Biochemist: A lone tryptophan sits amid the site on our target, an HTH merR-type domain-containing protein from Alphaproteobacteria.

The target sequence is: MSTTTDAARPASLSIGALAGRSGCKRQTIRWYEEIGMLPEAARTEGGHRVYGPQHLARLEFIRHARGLGFPLDDIRTLLDLSGQPGRSCDEVHEIGARLLDAVDARMRRLAAVREELHRIVASCTTGGPAASCRILDALADHHHDGCAAQSDTGAVG

The starting 68-residue minibinder is: MTAKEQVREYATLAIAELEAGDPEAALSYAIQASEFIAPLNDEPDDDEGNELIDEMIRLYREIMRQLN

Co-folded model of the target and the binder:
Amino acid sequence: MSTTTDAARPASLSIGALAGRSGCKRQTIRWYEEIGMLPEAARTEGGHRVYGPQHLARLEFIRHARGLGFPLDDIRTLLDLSGQPGRSCDEVHEIGARLLDAVDARMRRLAAVREELHRIVASCTTGGPAASCRILDALADHHHDGCAAQSDTGAVG
Amino acid sequence: MTAKEQVREYATLAIAELEAGDPEAALSYAIQASEFIAPLNDEPDDDEGNELIDEMIRLYREIMRQLN
Repeated sequence: MSTTTDAARPASLSIGALAGRSGCKRQTIRWYEEIGMLPEAARTEGGHRVYGPQHLARLEFIRHARGLGFPLDDIRTLLDLSGQPGRSCDEVHEIGARLLDAVDARMRRLAAVREELHRIVASCTTGGPAASCRILDALADHHHDGCAAQSDTGAVG
Repeated sequence: MTAKEQVREYATLAIAELEAGDPEAALSYAIQASEFIAPLNDEPDDDEGNELIDEMIRLYREIMRQLN
């Protein structure tokens, strides 16, 4: 059928189509649905899940926010607030500001590690057999100061 | 510790809390596991990760059943 007008835009997606378009694995989509981060899917007559444009938009939002480093709890709050267009964005600003402060603090720590390594490497360029211990000492000296590795969400199990 | 290992750790904690009769504590651990399920999406697709998420879905449903 070639009558794909604006009113005939496909509104329903299988879980496989949603996964392909969102870049989220099928099991991840099912998990988000289970914990309430996606609306519950409708079902076909055969019992298959059917998703719509809002599910795709939510998955894209979640994936983008995760890429910026937002924890899922904050992302859930942001999703809830985005559904209330008359609300003040003060809470959204607070969540964003908190993440920015954390990123800035992490950048400062990385810069300090970079400067220490720069000095260590420069001091060990004279050759000889003892070069490894200075680097090992610097790595043992709490480069995270109680935080997870730089690319983690900050949680340690 | 990999994302899979972290999901397993939180799942183990949640199961222990269910066995102790505290499904609210179990729910807290299952929700915390969510922070590590999302990074699995960025890893290569494999059977281990998929089965782990399926196990978490089953665990979450059991927790919610006990809370209702």

How do they meet?

Structural biologist: Every structure and outcome here is predicted, not measured. The binder's second and third helices gather around that tryptophan, target W31, while the end of the second helix meets the target loop carrying K25.

Biochemist: What is expected of the binder mutation I53V?

Structural biologist: Binding is likely comparable to the start. In the third helix, valine rests against target Q27 as isoleucine does, despite being a carbon smaller. The starting design stays.

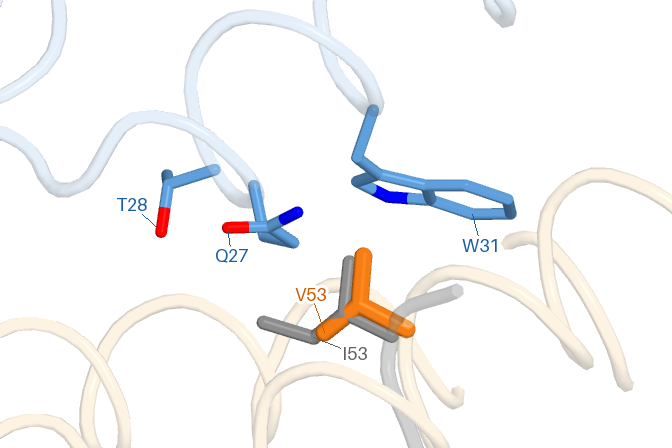
I53V beside target Q27, T28 and W31, with the old side chain gray, the new one orange and target residues blue. Throughout, dashed lines are the polar contacts of just the one model drawn; only those that persist from model to model count as bonds in the text.

Biochemist: Would D45E leave binding unaffected?

Structural biologist: Yes, essentially, in the prediction. Aspartate in this binder loop only grazes target K25. The longer glutamate lies against it, to no evident benefit, and is not kept.

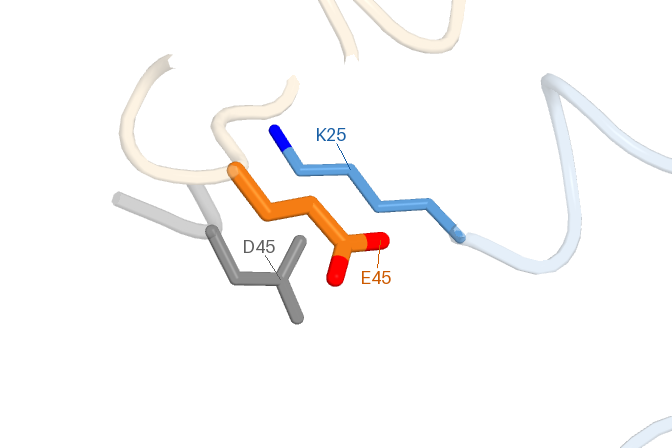
D45E beside target K25.

Biochemist: Is N41G harmful or helpful to the complex?

Structural biologist: It is predicted to help. At the second helix's end, asparagine hydrogen-bonds to target T28 and the backbone of target G23 and K25. Glycine instead uses its own backbone to bond with T28 and the K25 backbone, though binder E43 loses its backbone bond to K25. Removing the side chain may let the main chains fit together better. This becomes the best design so far.

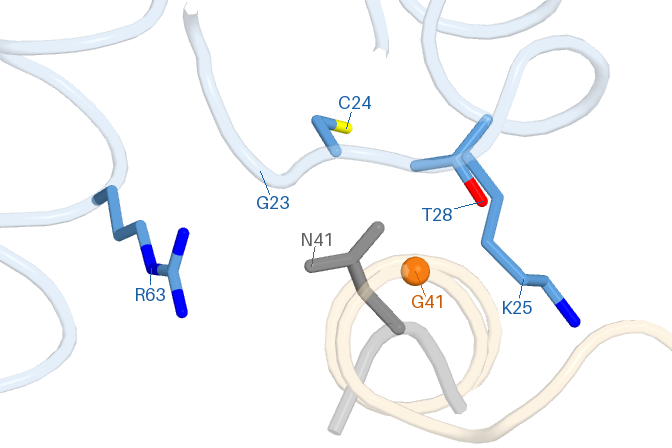
N41G with target G23, C24, K25, T28 and R63.

Biochemist: Does E35P improve or worsen binding on that design?

Structural biologist: It greatly worsens predicted binding. The glutamate lies against target P71 and L72 and hydrogen-bonds to the L72 backbone, whereas proline hardly reaches L72. Proline cannot make that bond and may also distort the second helix.

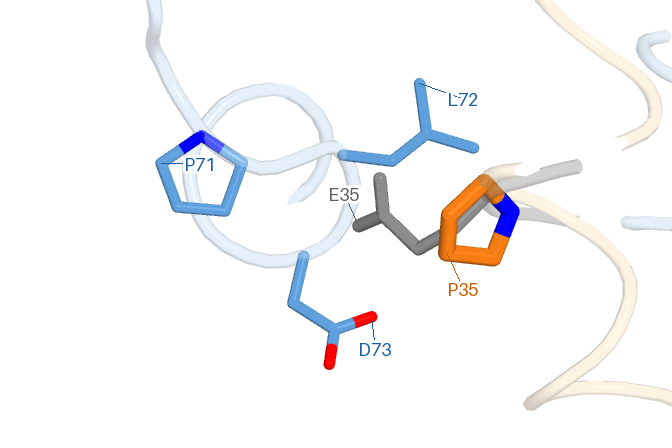
E35P near target P71, L72 and D73.

Biochemist: Would D45E mature affinity with binder G41 in place?

Structural biologist: No, predicted affinity stays flat. Glutamate again makes fuller contact with target K25 without an advantage, so aspartate stays.

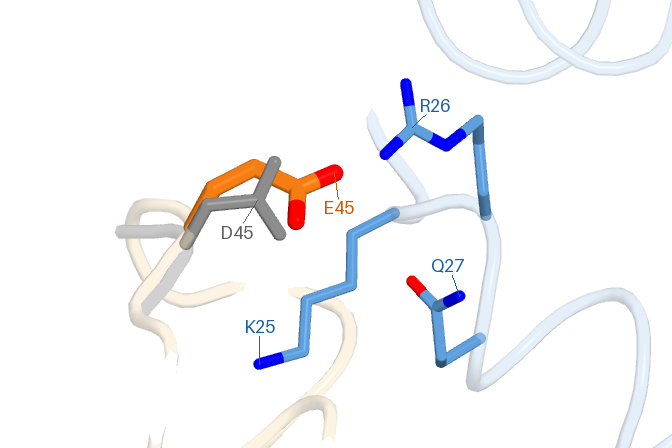
D45E with target K25, R26 and Q27.

Biochemist: How should I57Y compare with the best design so far?

Structural biologist: Binding is likely much impaired. Isoleucine in the third helix nestles against target R30, W31 and E34. With tyrosine, the binder cannot be placed reliably, so crowding by the larger ring is only an inference.

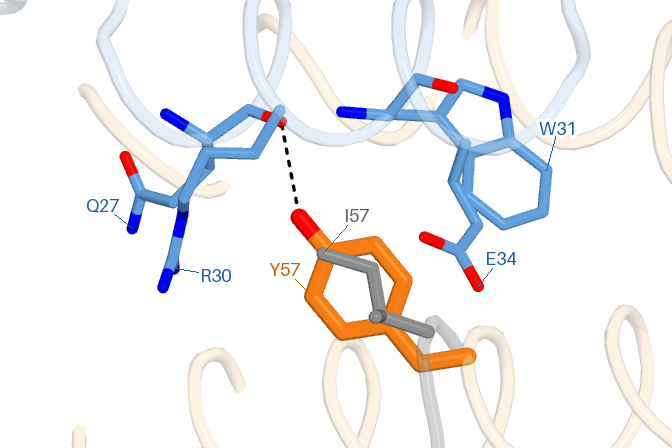
I57Y with target Q27, R30, W31 and E34.

Biochemist: Would binding be unchanged by I53A?

Structural biologist: No, it is expected to drop sharply, and no dependable arrangement of the complex emerges. Since valine is tolerated here, alanine may simply be too short to cover target Q27.

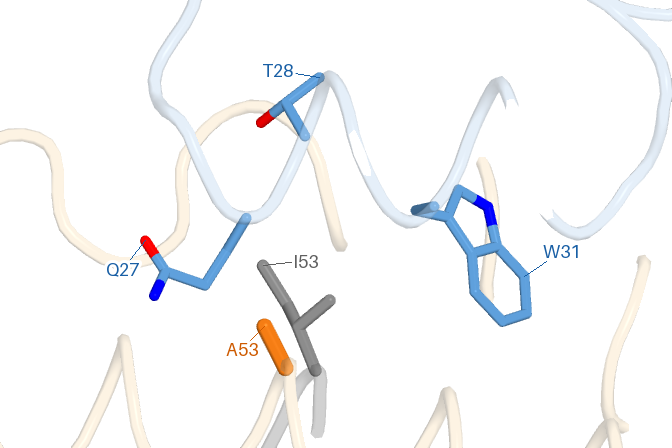
I53A with target Q27, T28 and W31.

Biochemist: Does E43Y help or harm?

Structural biologist: It is very harmful in the model. Either side chain in this binder loop only brushes target K25, but binder G41 loses its backbone bonds to target K25 and T28. That suggests indirect damage through a shifted loop.

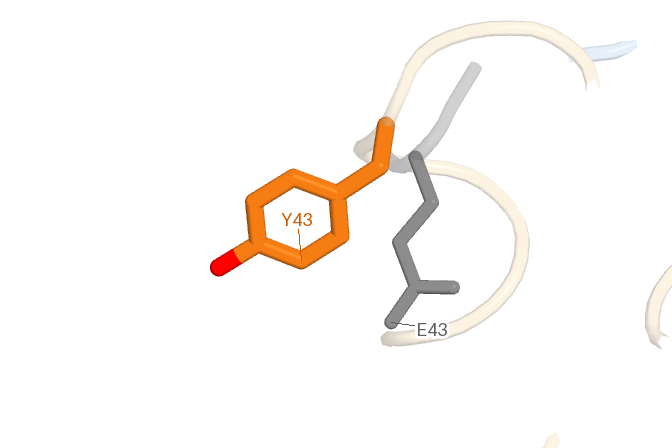
E43Y, with no target residue near enough to draw.

Biochemist: Can you tell me whether A38F improves or worsens binding?

Structural biologist: Predicted binding is far worse. Alanine in the second helix fits against target R66 and L72, and phenylalanine also reaches target Y32. Binder E43 regains its backbone bond to target K25, but binder L40 and G41 lose theirs to the target. The ring probably wedges the helix end away.

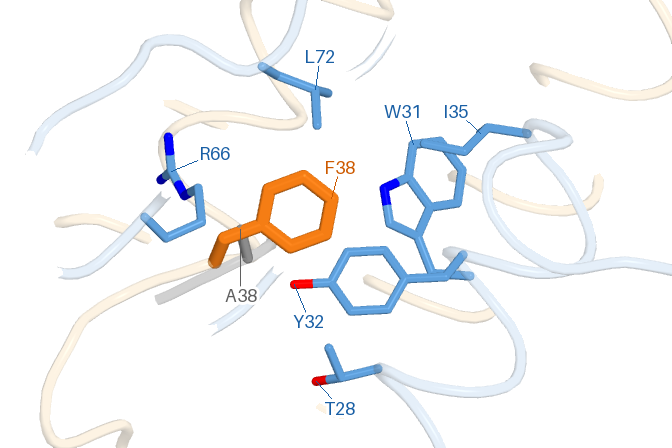
A38F among target W31, Y32, R66 and L72.

Biochemist: Would D45I count as affinity-maturing?

Structural biologist: No, it severely erodes predicted affinity. Isoleucine leans on target K25, but the backbone bonds from binder L40 and G41 to the target disappear. As glutamate is tolerated, this loop may need an acidic or polar residue to hold its shape beside the lysine.

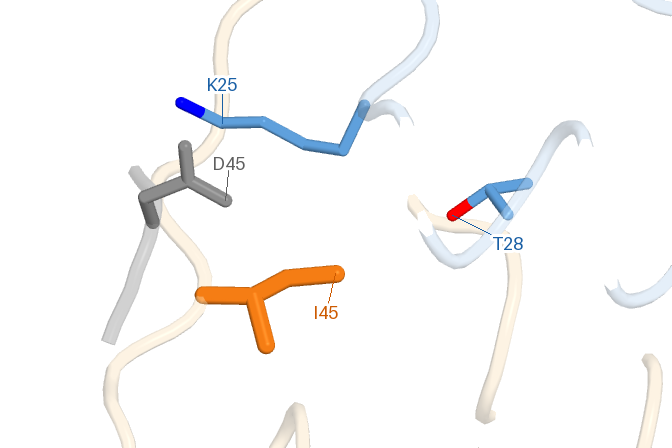
D45I beside target K25 and T28.

Biochemist: What is the expected outcome of Y60M?

Structural biologist: Binding is likely impaired. Tyrosine in the third helix spans target W31, E34 and I35, while methionine misses I35. A broad ring seems to cover this patch better than a flexible chain.

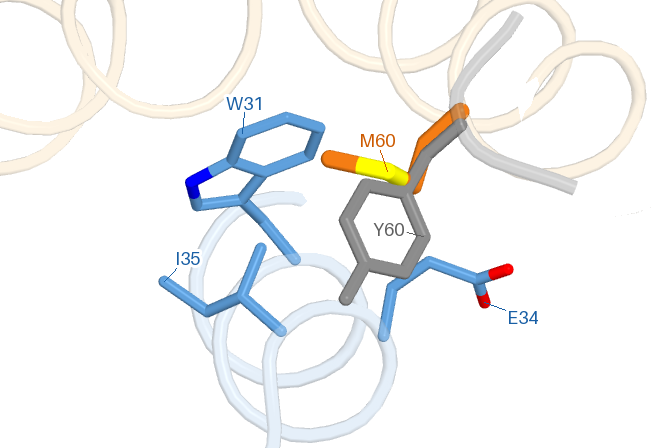
Y60M with target W31, E34 and I35.

Biochemist: Would A38V leave binding as it is?

Structural biologist: No, computed binding falls steeply. Valine adds target Y32 to alanine's contacts, while binder E35 slips off target P71. Taken with phenylalanine, this suggests there is little room beyond a methyl group.

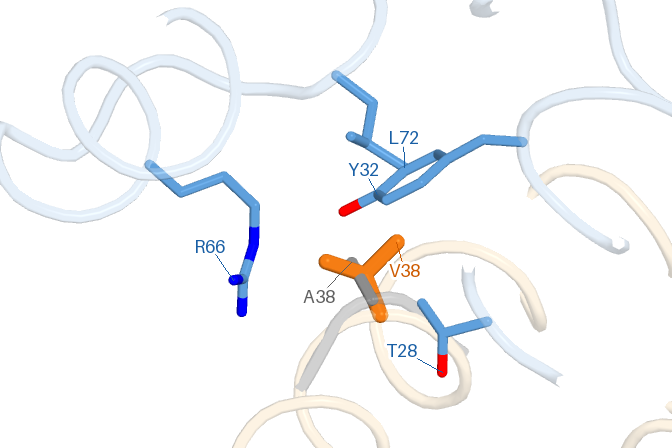
A38V among target T28, Y32, R66 and L72.

Biochemist: Is L40I helpful or harmful?

Structural biologist: Harmful, by prediction. Leucine's backbone, late in the second helix, hydrogen-bonds to target K25. Isoleucine scarcely meets that lysine, and binder G41 loses its bond to target T28. Branching nearer the backbone may disturb this turn. N41G remains the only mutation carried forward.

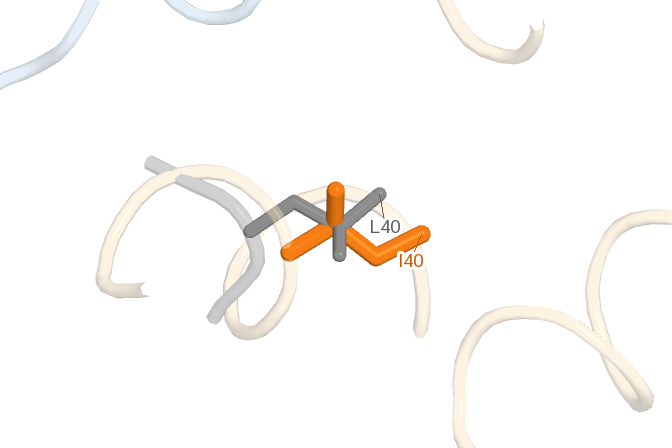
L40I, with no target residue within drawing range.

Biochemist: Does P39S improve or worsen binding to the target?

Structural biologist: Neither; it looks neutral in the model and is not kept. Serine, like proline, only skims target R66 from the second helix. Binder I37 gains a backbone hydrogen bond to target T28, with no clear payoff.

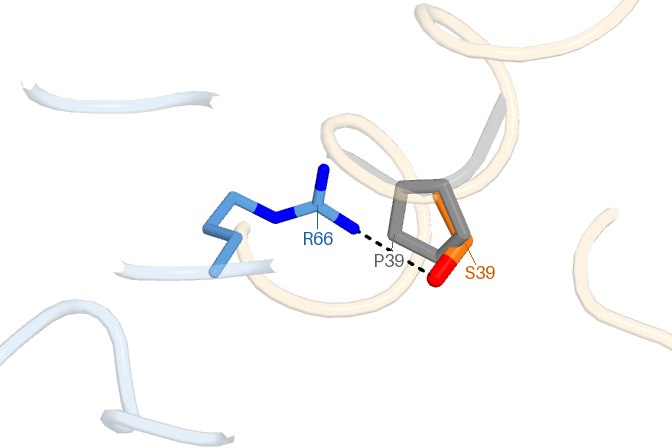
P39S near target R66.

Biochemist: Would P39V be an affinity-maturing mutation?

Structural biologist: Yes, predicted affinity rises, making this the best design so far. Valine also only skims target R66, but binder I37 now both bonds to target T28 through its backbone and presses against it. Serine removes the proline and brings that bond too, so the closer fit may be the difference. The contacts don't show why valine produces it.

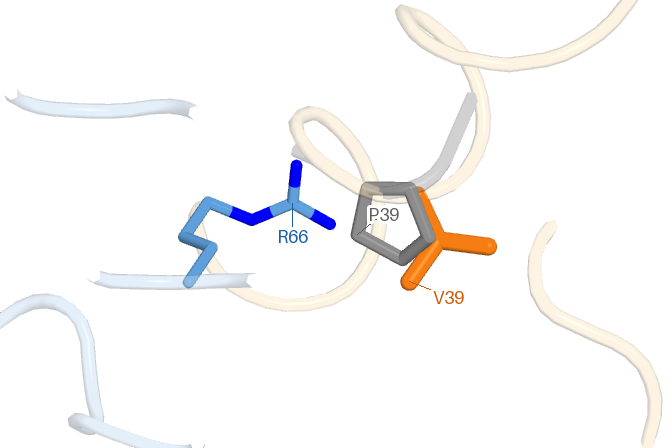
P39V near target R66.

Biochemist: What is expected of I53V on this new background?

Structural biologist: Binding is likely comparable. Valine again preserves the contact with target Q27, and isoleucine stays.

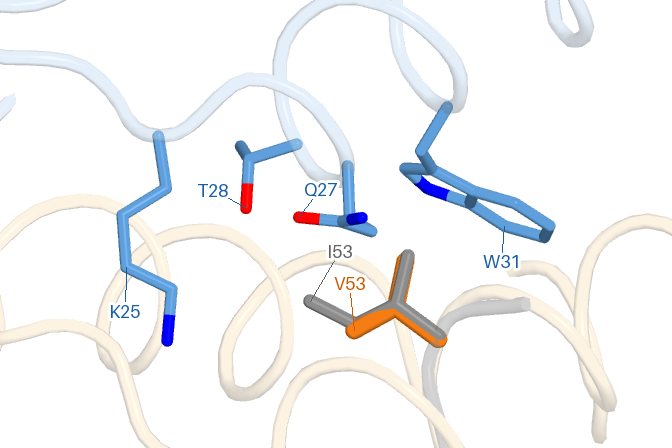
I53V with target K25, Q27, T28 and W31.

Biochemist: Would a trial of I31L leave binding unaffected?

Structural biologist: Yes, predicted binding is about the same. Leucine in the second helix keeps isoleucine's contact with target I35 and adds target R76, but binder D46 loses a salt bridge to target K25. Gain and loss may cancel, and the mutation is not kept.

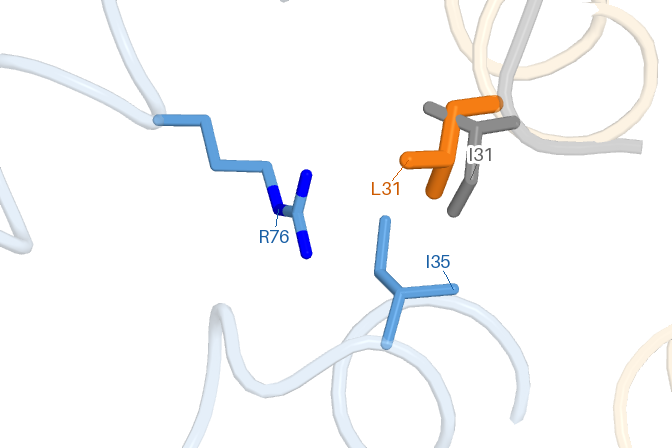
I31L beside target I35 and R76.

Biochemist: Which design is best overall?

Structural biologist: The one carrying N41G and P39V, predicted to bind far better than the start, with a confidently modelled interface.

Its sequence is: MTAKEQVREYATLAIAELEAGDPEAALSYAIQASEFIAVLGDEPDDDEGNELIDEMIRLYREIMRQLN

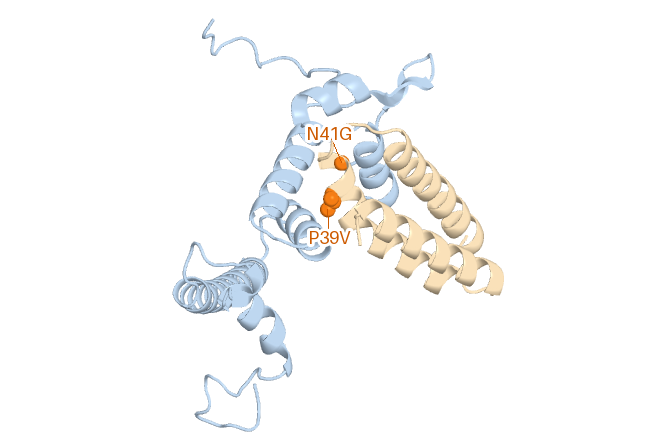
The whole final complex, with the target pale blue, the binder pale orange and the changes N41G and P39V as orange spheres.

Biochemist: What does this target want from a binder?

Structural biologist: The predictions favor a largely hydrophobic cradle for target W31, built from binder I37, M56, I57 and Y60, with a hydrogen bond from binder S34. Binder position 60 does better with tyrosine than methionine, and position 53 takes isoleucine or valine against target Q27.

They also favor backbone hydrogen bonds to target K25 and T28, with glycine at binder position 41, valine at 39 and leucine at 40. Acidic side chains surround these contacts: binder D42 pairs with target R63 and R66, binder D46 with target K25, and binder D54 with target R30, though no trial mutates those aspartates. Binder E35 bonds to the backbone of target L72.

In the binder, the predictions disfavor side chains bulkier than alanine at 38, proline at 35, alanine at 53, tyrosine at 43 or 57, and isoleucine at 40 or 45. Extra side-chain contact appears to be a poor trade when it costs the backbone bonds around target K25.